A minibinder against a Rheinheimera DUF6795 protein

An aspartate sat beside a glycine-rich patch of strands on the target, a DUF6795 domain-containing protein from Rheinheimera. A 63-residue minibinder was varied against this surface, each mutant being built on the best design so far, the baseline. All structures and binding effects were computed rather than measured, and could be mistaken.

Target sequence: MADMFSWLKNKESQLSPVVQGQILSNGEPVRGIAVIRDLNYGDKLFTDKCTTDADGRFSFSRKIIKARESMFDTDVRHGLYVEQGSEVIRIFSISSLNTLDFKSFNTLLKNMTCELNNPELGYDLEPDPAKPGVYLGAISKCRFADESVVINKAIVE

Starting binder: MIQIFILLPNGKSMRVPYDRNKDVADRDAIAYEDGTPYLYRLRIRKNPDGTLIVRIKSVEKLQ

Backbone model:
């Protein structure tokens, strides 16, 4: 054991909360379709996949990594996709620095309804209530059971 | 006044200032496509459900 290396601190970084949702097509649950969660922490990639059940439901567990502290910010990306034949459809995407762990984000991802034919909306979320007006933008075909935590929704027609 | 997040038809995103107390507002914003700036002239309208509808009135390539 080399004591010189112990002076580098490690920290936990949440890349994803628990994710729970339903895949619909034209209002009908889609059974047996692959849902992919792609997570990035800088150059590190974490990918997992699940298959929707009979009611079109999917879930992913919370994802936390141990990362070294740095004086530079690290890009974090959270993406959810559906595989349909040879096509990959983005249903959700958000980016942040260093971590994705805040109340509104964690709340939204616990109850997602993702109609594949929905247009993508731009969502504004507030990661830190102590810094009002600083928002993270998410792109989503999914809608959420409790959107009261959303600052704003927009679409270009 | 807030900075709303929108997804443009070219797949890029941008922030646009908007006064949430207004039902309709016109805004100009600059977005880049492969390093080239474009001036977007936008109309932002609030639907009854609170969703903002952004109409692109014009797009002008800037030199």
């Amino acid at each position: 054991m080399a004591d010189m290396f112990s002076w580098l601190k490690n920290k936990e970084s949440q890349l994803s909360p628990v994710v729970q949702g339903q895949i619909l097509s034209n209002g009908e649950p889609v059974r047996g379709i692959a849902v992919i969660r792609d997570l990035n922490y800088g150059d590190k990639l974490f990918t997992d996949k699940c298959t929707t059940d009979a009611d079109g439901r999917f879930s992913f567990s919370r994802k936390i990594i141990k990362a070294r502290e740095s004086m530079f910010d690290t890009d974090v990306r959270h993406g959810l996709y559906v595989e349909q034949g040879s096509e990959v459809i983005r249903i959700f995407s958000i980016s942040s620095l260093n971590t994705l762990d805040f109340k509104s984000f964690n709340t939204l991802l616990k109850n997602m309804t993702c109609e594949l034919n929905n247009p993508e909306l731009g969502y504004d979320l507030e990661p830190d209530p102590a810094k009002p007006g600083v928002y993270l933008g998410a792109i989503s075909k999914c809608r959420f059971a409790d959107e009261s935590v959303v600052i704003n929704k927009a679409i270009v027609e | 006044m807030i900075q709303i997040f929108i997804l443009l038809p070219n797949g890029k995103s941008m922030r646009v200032p908007y006064d949430r107390n207004k039902d309709v507002a016109d805004r100009d914003a600059i977005a880049y496509e492969d390093g080239t700036p474009y001036l977007y002239r936008l109309r932002i309208r609030k639907n009854p459900d609170g969703t903002l509808i952004v109409r692109i009135k014009s797009v002008e390539k800037l030199q």

In the starting model, binder Phe5 lay on target Gly122, Gly137, Ala138 and Ile139, while binder Arg15 reached that aspartate, Asp124. The binder's fifth strand paired with target Lys153 to Glu157. Below, mutations and residues numbered up to 63 belong to the binder, and higher numbers to the target.

With I4Y, P9L, R15W and V54I, the mutant was probably a far weaker binder than the baseline. No reliable complex was modelled. Tryptophan could not replace the salt bridge from Arg15, on the second strand, to Asp124, though the changes to Pro9 and Val54, both against Val156, may also have mattered.

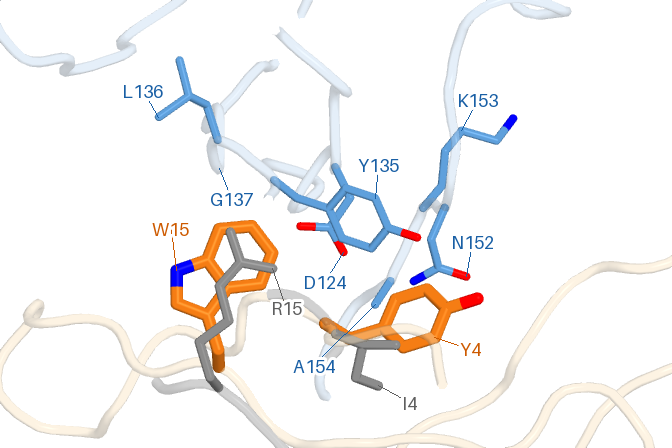
R15W and I4Y laid onto the earlier pose near Asp124, Tyr135 and Asn152, with old side chains gray, new ones orange and target residues blue. Each close-up shows one of several predicted models, with close polar atoms joined by dashes; some don't hold up in repeat predictions, and the text doesn't count them.

In the Q3K, E33V, R41H and I53T mutant, predicted recognition of the target was poorer. Thr53 rested on Glu157 as isoleucine had, position 3 still only grazed the target, and positions 33 and 41 stayed clear. Ile4 gained packing on Asn152, so the contacts did not explain the decline.

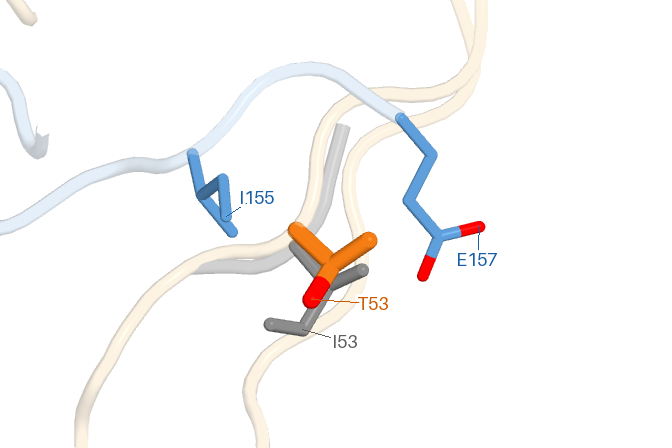
I53T beside target Ile155 and Glu157.

For F5D, R15Q, I53L and R55K, computed affinity was far lower than the baseline's. The mutant had no dependable pose. F5D put a negative charge on a largely nonpolar patch near Asp124, while R15Q removed that aspartate's positive partner, and either could have been costly. The other mutations altered residues touching Glu157.

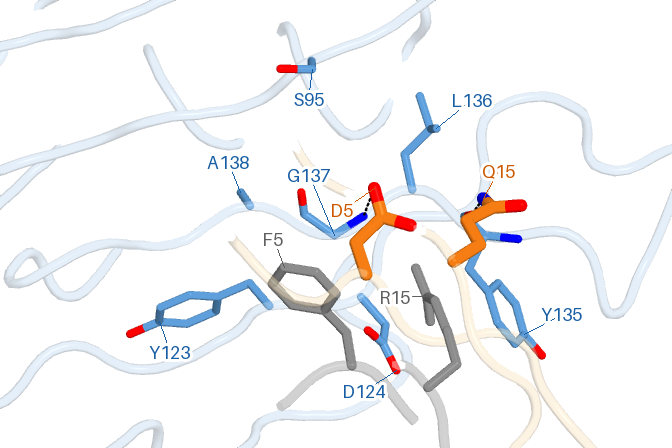
F5D and R15Q near target Asp124, Tyr135 and Gly137.

The I2E, R41H, I56A and K61R mutant performed far worse than the baseline in the prediction. Its placement was uncertain. Ile2 had packed on Tyr135 and Asn152, and Ile56 on Val156, so two hydrophobic contacts were at stake together. Positions 41 and 61 had made no lasting contact.

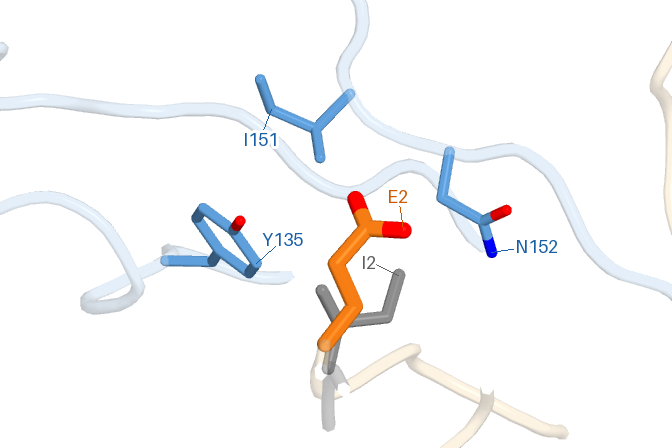
I2E laid onto the earlier pose near target Tyr135, Ile151 and Asn152.

When L7V, Y18R, T51I and L52F were made, recognition was expected to improve, and all four entered the baseline. On the fifth strand, Ile51 still lay on Lys153, and Phe52 kept the packing on Asn152 and Ala154 and the backbone bonds to Lys153 and Ile155. More nonpolar surface there may have helped. Val7 retained Ile139 but left Glu120, and Arg18 stayed off the target. Elsewhere, Gly11 gained a backbone hydrogen bond to Arg90, while Arg20 lost its bond to the Ile151 backbone.

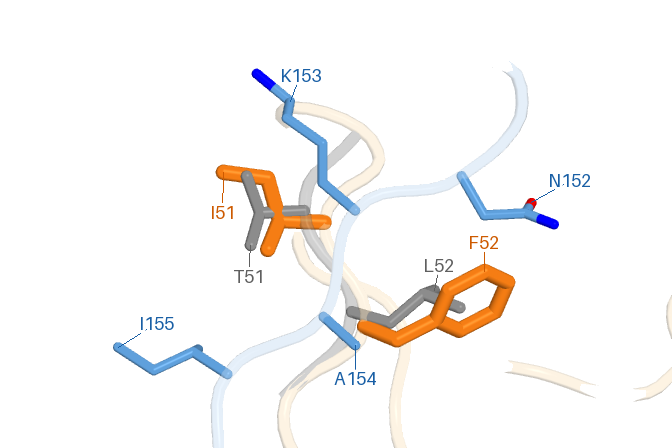
L52F and T51I along target Asn152 to Ile155.

All told, the F5R, V7I, V54I and I56M mutant was predicted to bind far more weakly. No convincing arrangement emerged. The other swaps kept hydrophobic side chains at Ile139 and Val156, so the likeliest cause was a flexible, charged arginine replacing the ring on the glycine patch.

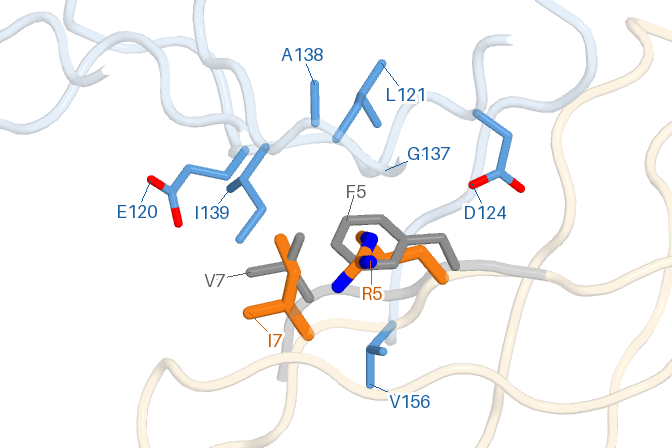
F5R and V7I near target Asp124, Gly137 and Ile139.

Versus the baseline, F5Y, S13N and R15V probably gave a far weaker binder. Tyr5 touched Leu136 and Gly137 and made a backbone bond to Asp124, but lost Gly122, Ala138 and Ile139, perhaps because its hydroxyl fitted poorly. Val15 reached neither Asp124 nor the Tyr135 backbone, both partners of the arginine, and the Gly11 bond disappeared. New packing, including Asn13 on Ile139, apparently did not compensate.

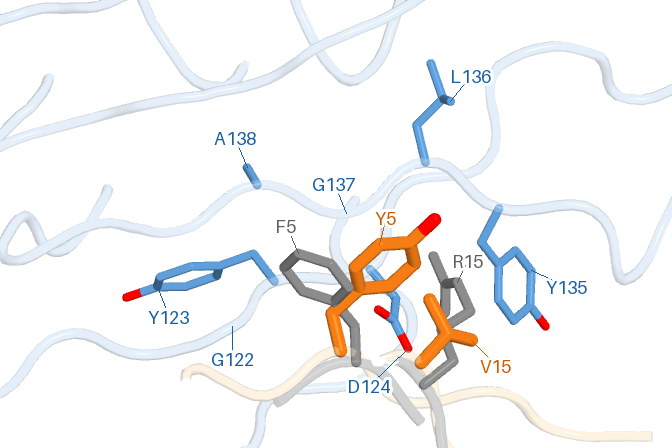
F5Y and R15V near target Gly122, Asp124, Tyr135 and Gly137.

In the Q3R, A25T, R27E and Y38V mutant, modelled recognition was better, and it became the baseline. Arg3 only brushed Asp124 and Asn152, much as glutamine had brushed Asp124 and Tyr135. The rest sat on the third and fourth strands, out of contact. The interface offered no explanation, though an effect on the binder's own fold was possible.

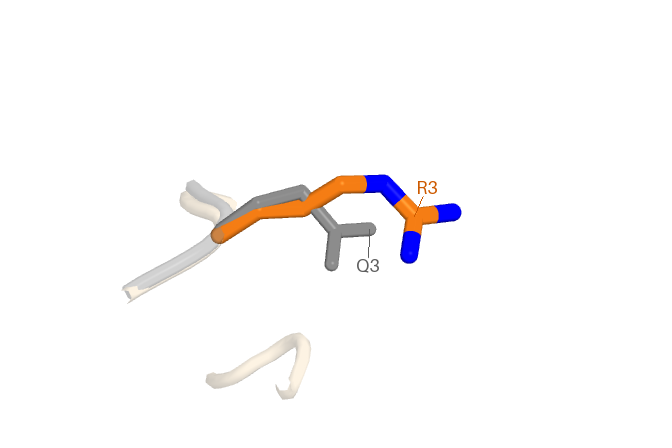
Q3R, with no target residue close enough to be drawn.

With R3K, P9V and S13V, predicted affinity was far lower. The complex could not be placed reliably. Positions 3 and 13 had hardly met the target, whereas Pro9 had rested on Val156. Proline restricts the backbone, so its loss may have reshaped the loop between the first two strands.

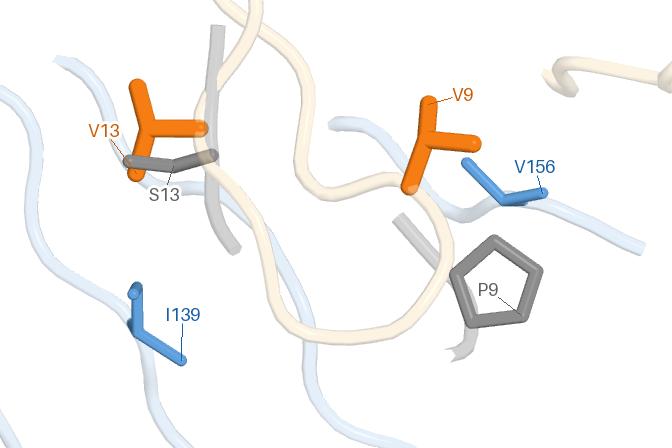
P9V and S13V laid onto the earlier pose near target Ile139 and Val156.

Against the target, the F5L, I6T, G11A and I56Y mutant performed far worse in the model. No trustworthy pose resulted. It lost the ring at position 5 and the glycine whose backbone bonded to Arg90, and it replaced two isoleucines on Val156 with a smaller polar residue and a bulky aromatic one. Their effects could not be separated.

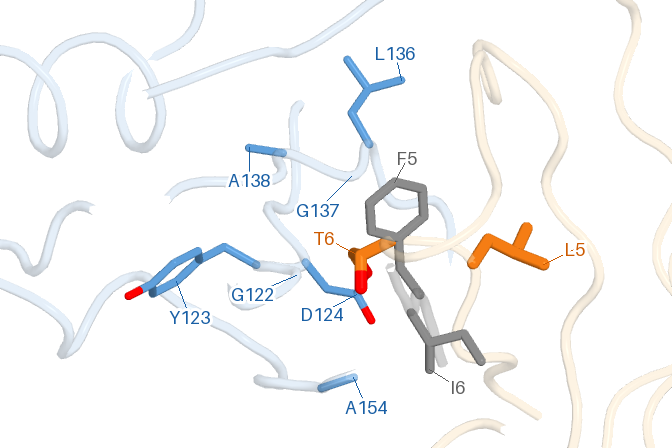
F5L and I6T near target Gly122, Gly137, Ala138 and Ala154.

Once I4V, I6T, R15S and F52L were made, predicted recognition deteriorated sharply. Thr6 still packed on Val156, Leu52 kept the phenylalanine's contacts, and position 4 remained marginal. Ser15, however, lost both Asp124 and Tyr135, and Gly11 let go of Arg90. These missing polar links seemed the likeliest cause.

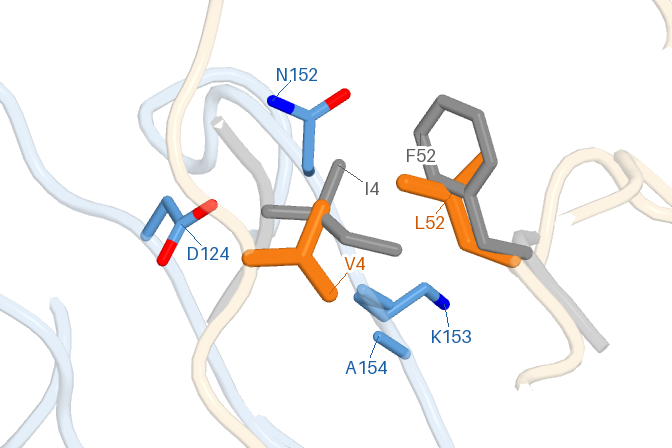
F52L and I4V near target Asp124, Asn152, Lys153 and Ala154.

Overall, the I2E, R3Q and K61E mutant was predicted to bind more strongly, and it replaced the baseline. Ile2 had by then lost its hold on the target, and neither new glutamate made steady contact. The restored Gln3 skimmed Asp124 and Asn152 as arginine had. The binder became more negative, but no contact accounted for the gain. I2E, earlier part of a much poorer mutant, was evidently tolerable in this background.

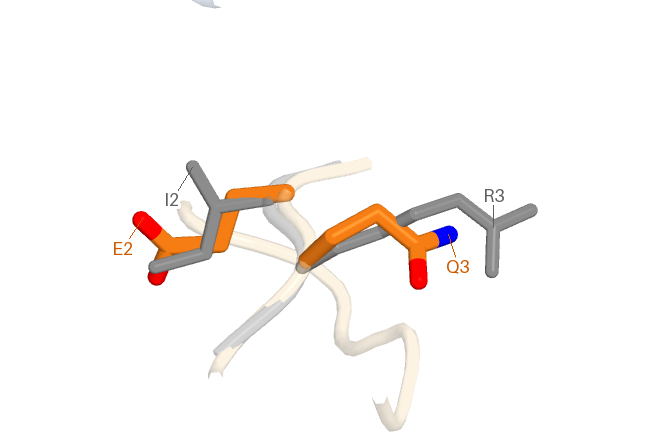
R3Q and I2E, with no target residue near enough to be drawn.

With F5L, R15G, I53V and R55Q, the mutant was probably a much weaker binder than the baseline. Leu5 covered Gly122, Gly137 and Ala138 and made a backbone bond to Asp124, but missed Ile139. Gly15 had no side chain to reach Asp124 or Tyr135, and Pro9 left Val156. Contacts from positions 53 and 55 to Glu157 were unchanged, pointing toward positions 5 and 15 as the cause.

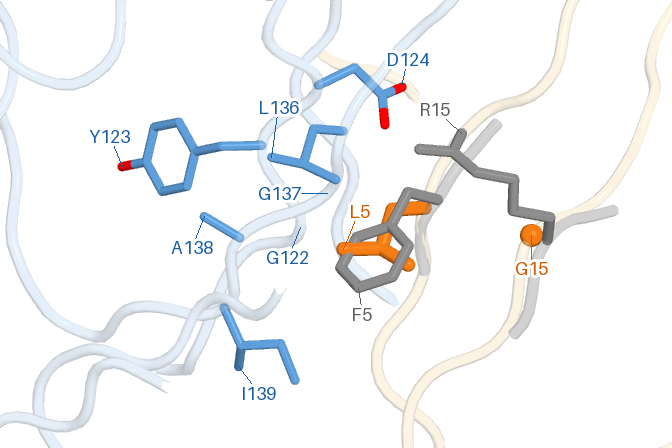
F5L and R15G near target Gly122, Asp124, Gly137 and Ile139.

In the F5R, P9I, G11E and I51L mutant, computed recognition was far poorer. The binding mode was unresolved. Arginine again displaced the ring on the glycine patch, while the neighboring turn lost both proline and glycine, residues that often set a turn's shape. I51L, at Lys153, was chemically the mildest change.

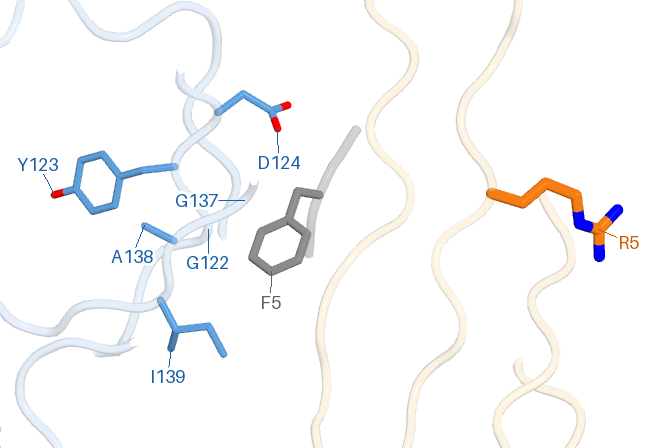
F5R laid onto the earlier pose near target Gly122, Asp124, Gly137 and Ile139.

For F5S, V7K, S13W and I51M, expected affinity fell far below the baseline's. No credible complex formed. Val7 had been packing on Glu120 as well as Ile139. Lysine might have paired with that glutamate, but together with the small, polar Ser5 it probably stripped Ile139 of hydrophobic cover, while Trp13 added bulk nearby.

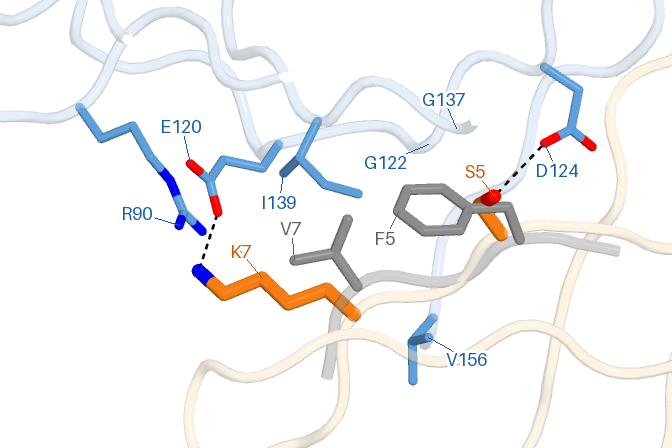
F5S and V7K near target Glu120, Gly122, Gly137 and Ile139.

The R15A, F52N, V54I and I56V mutant performed far worse than the baseline in the prediction. Ala15 lost Asp124 and Tyr135. Asn52 no longer packed on Asn152, Val56 scarcely reached Val156, and Val7 left Glu120. The strand pairing survived, and gains included Ile54 on Ala154 and hydrogen bonds from Asn52 to the Lys153 backbone and from Glu2 to Tyr135, but these seemed unable to offset the losses.

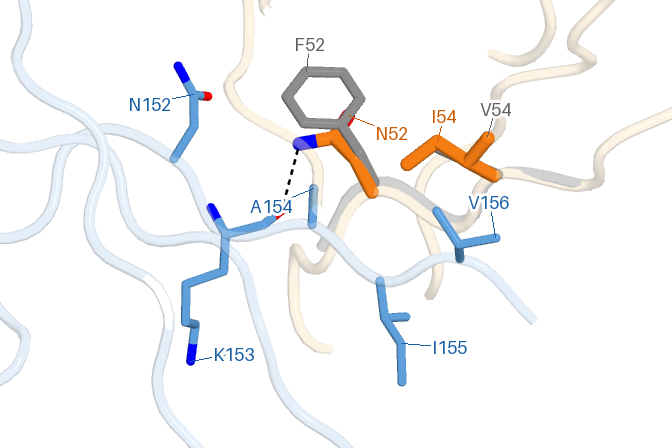
F52N and V54I along target Asn152 to Val156.

The best design was the baseline reached with I2E, R3Q and K61E, which also carried L7V, Y18R, A25T, R27E, Y38V, T51I and L52F. It was predicted to bind far better than the start, with a confidently modelled interface.

Final binder: MEQIFIVLPNGKSMRVPRDRNKDVTDEDAIAYEDGTPVLYRLRIRKNPDGIFIVRIKSVEELQ

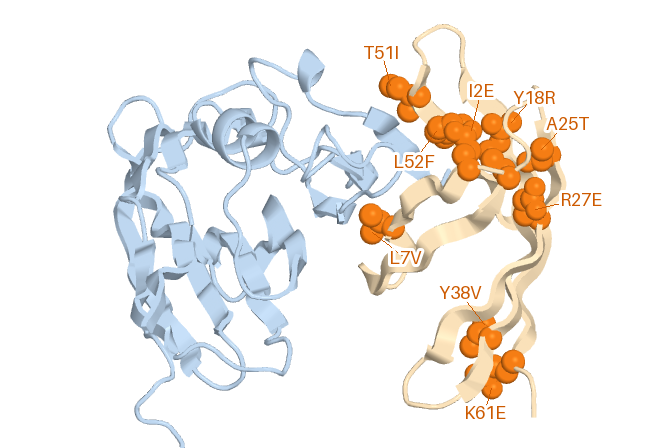
The final complex, with the target pale blue, the binder pale orange and side chains that differ from the start as orange spheres.

The predictions favored a flat, nonpolar ring at binder position 5, where the target's Gly122 and Gly137 left room beside Ala138 and Ile139, and a long, positive arginine at 15 to reach Asp124 and the Tyr135 backbone. Every mutant that replaced either fared far worse, although none changed them alone.

The favored design also paired the backbones of Phe52 and Val54 with target Lys153, Ile155 and Glu157. It placed hydrophobic side chains at 51 to 53 along that strand, Val7 on Ile139, and Ile6, Pro9, Val54 and Ile56 around Val156, with Gly11 bonding to Arg90. On this computed evidence, the changes to avoid were charged or polar residues at 5 and 7, loss of Arg15, replacement of Pro9 or Gly11, and disturbance of the packing on Val156.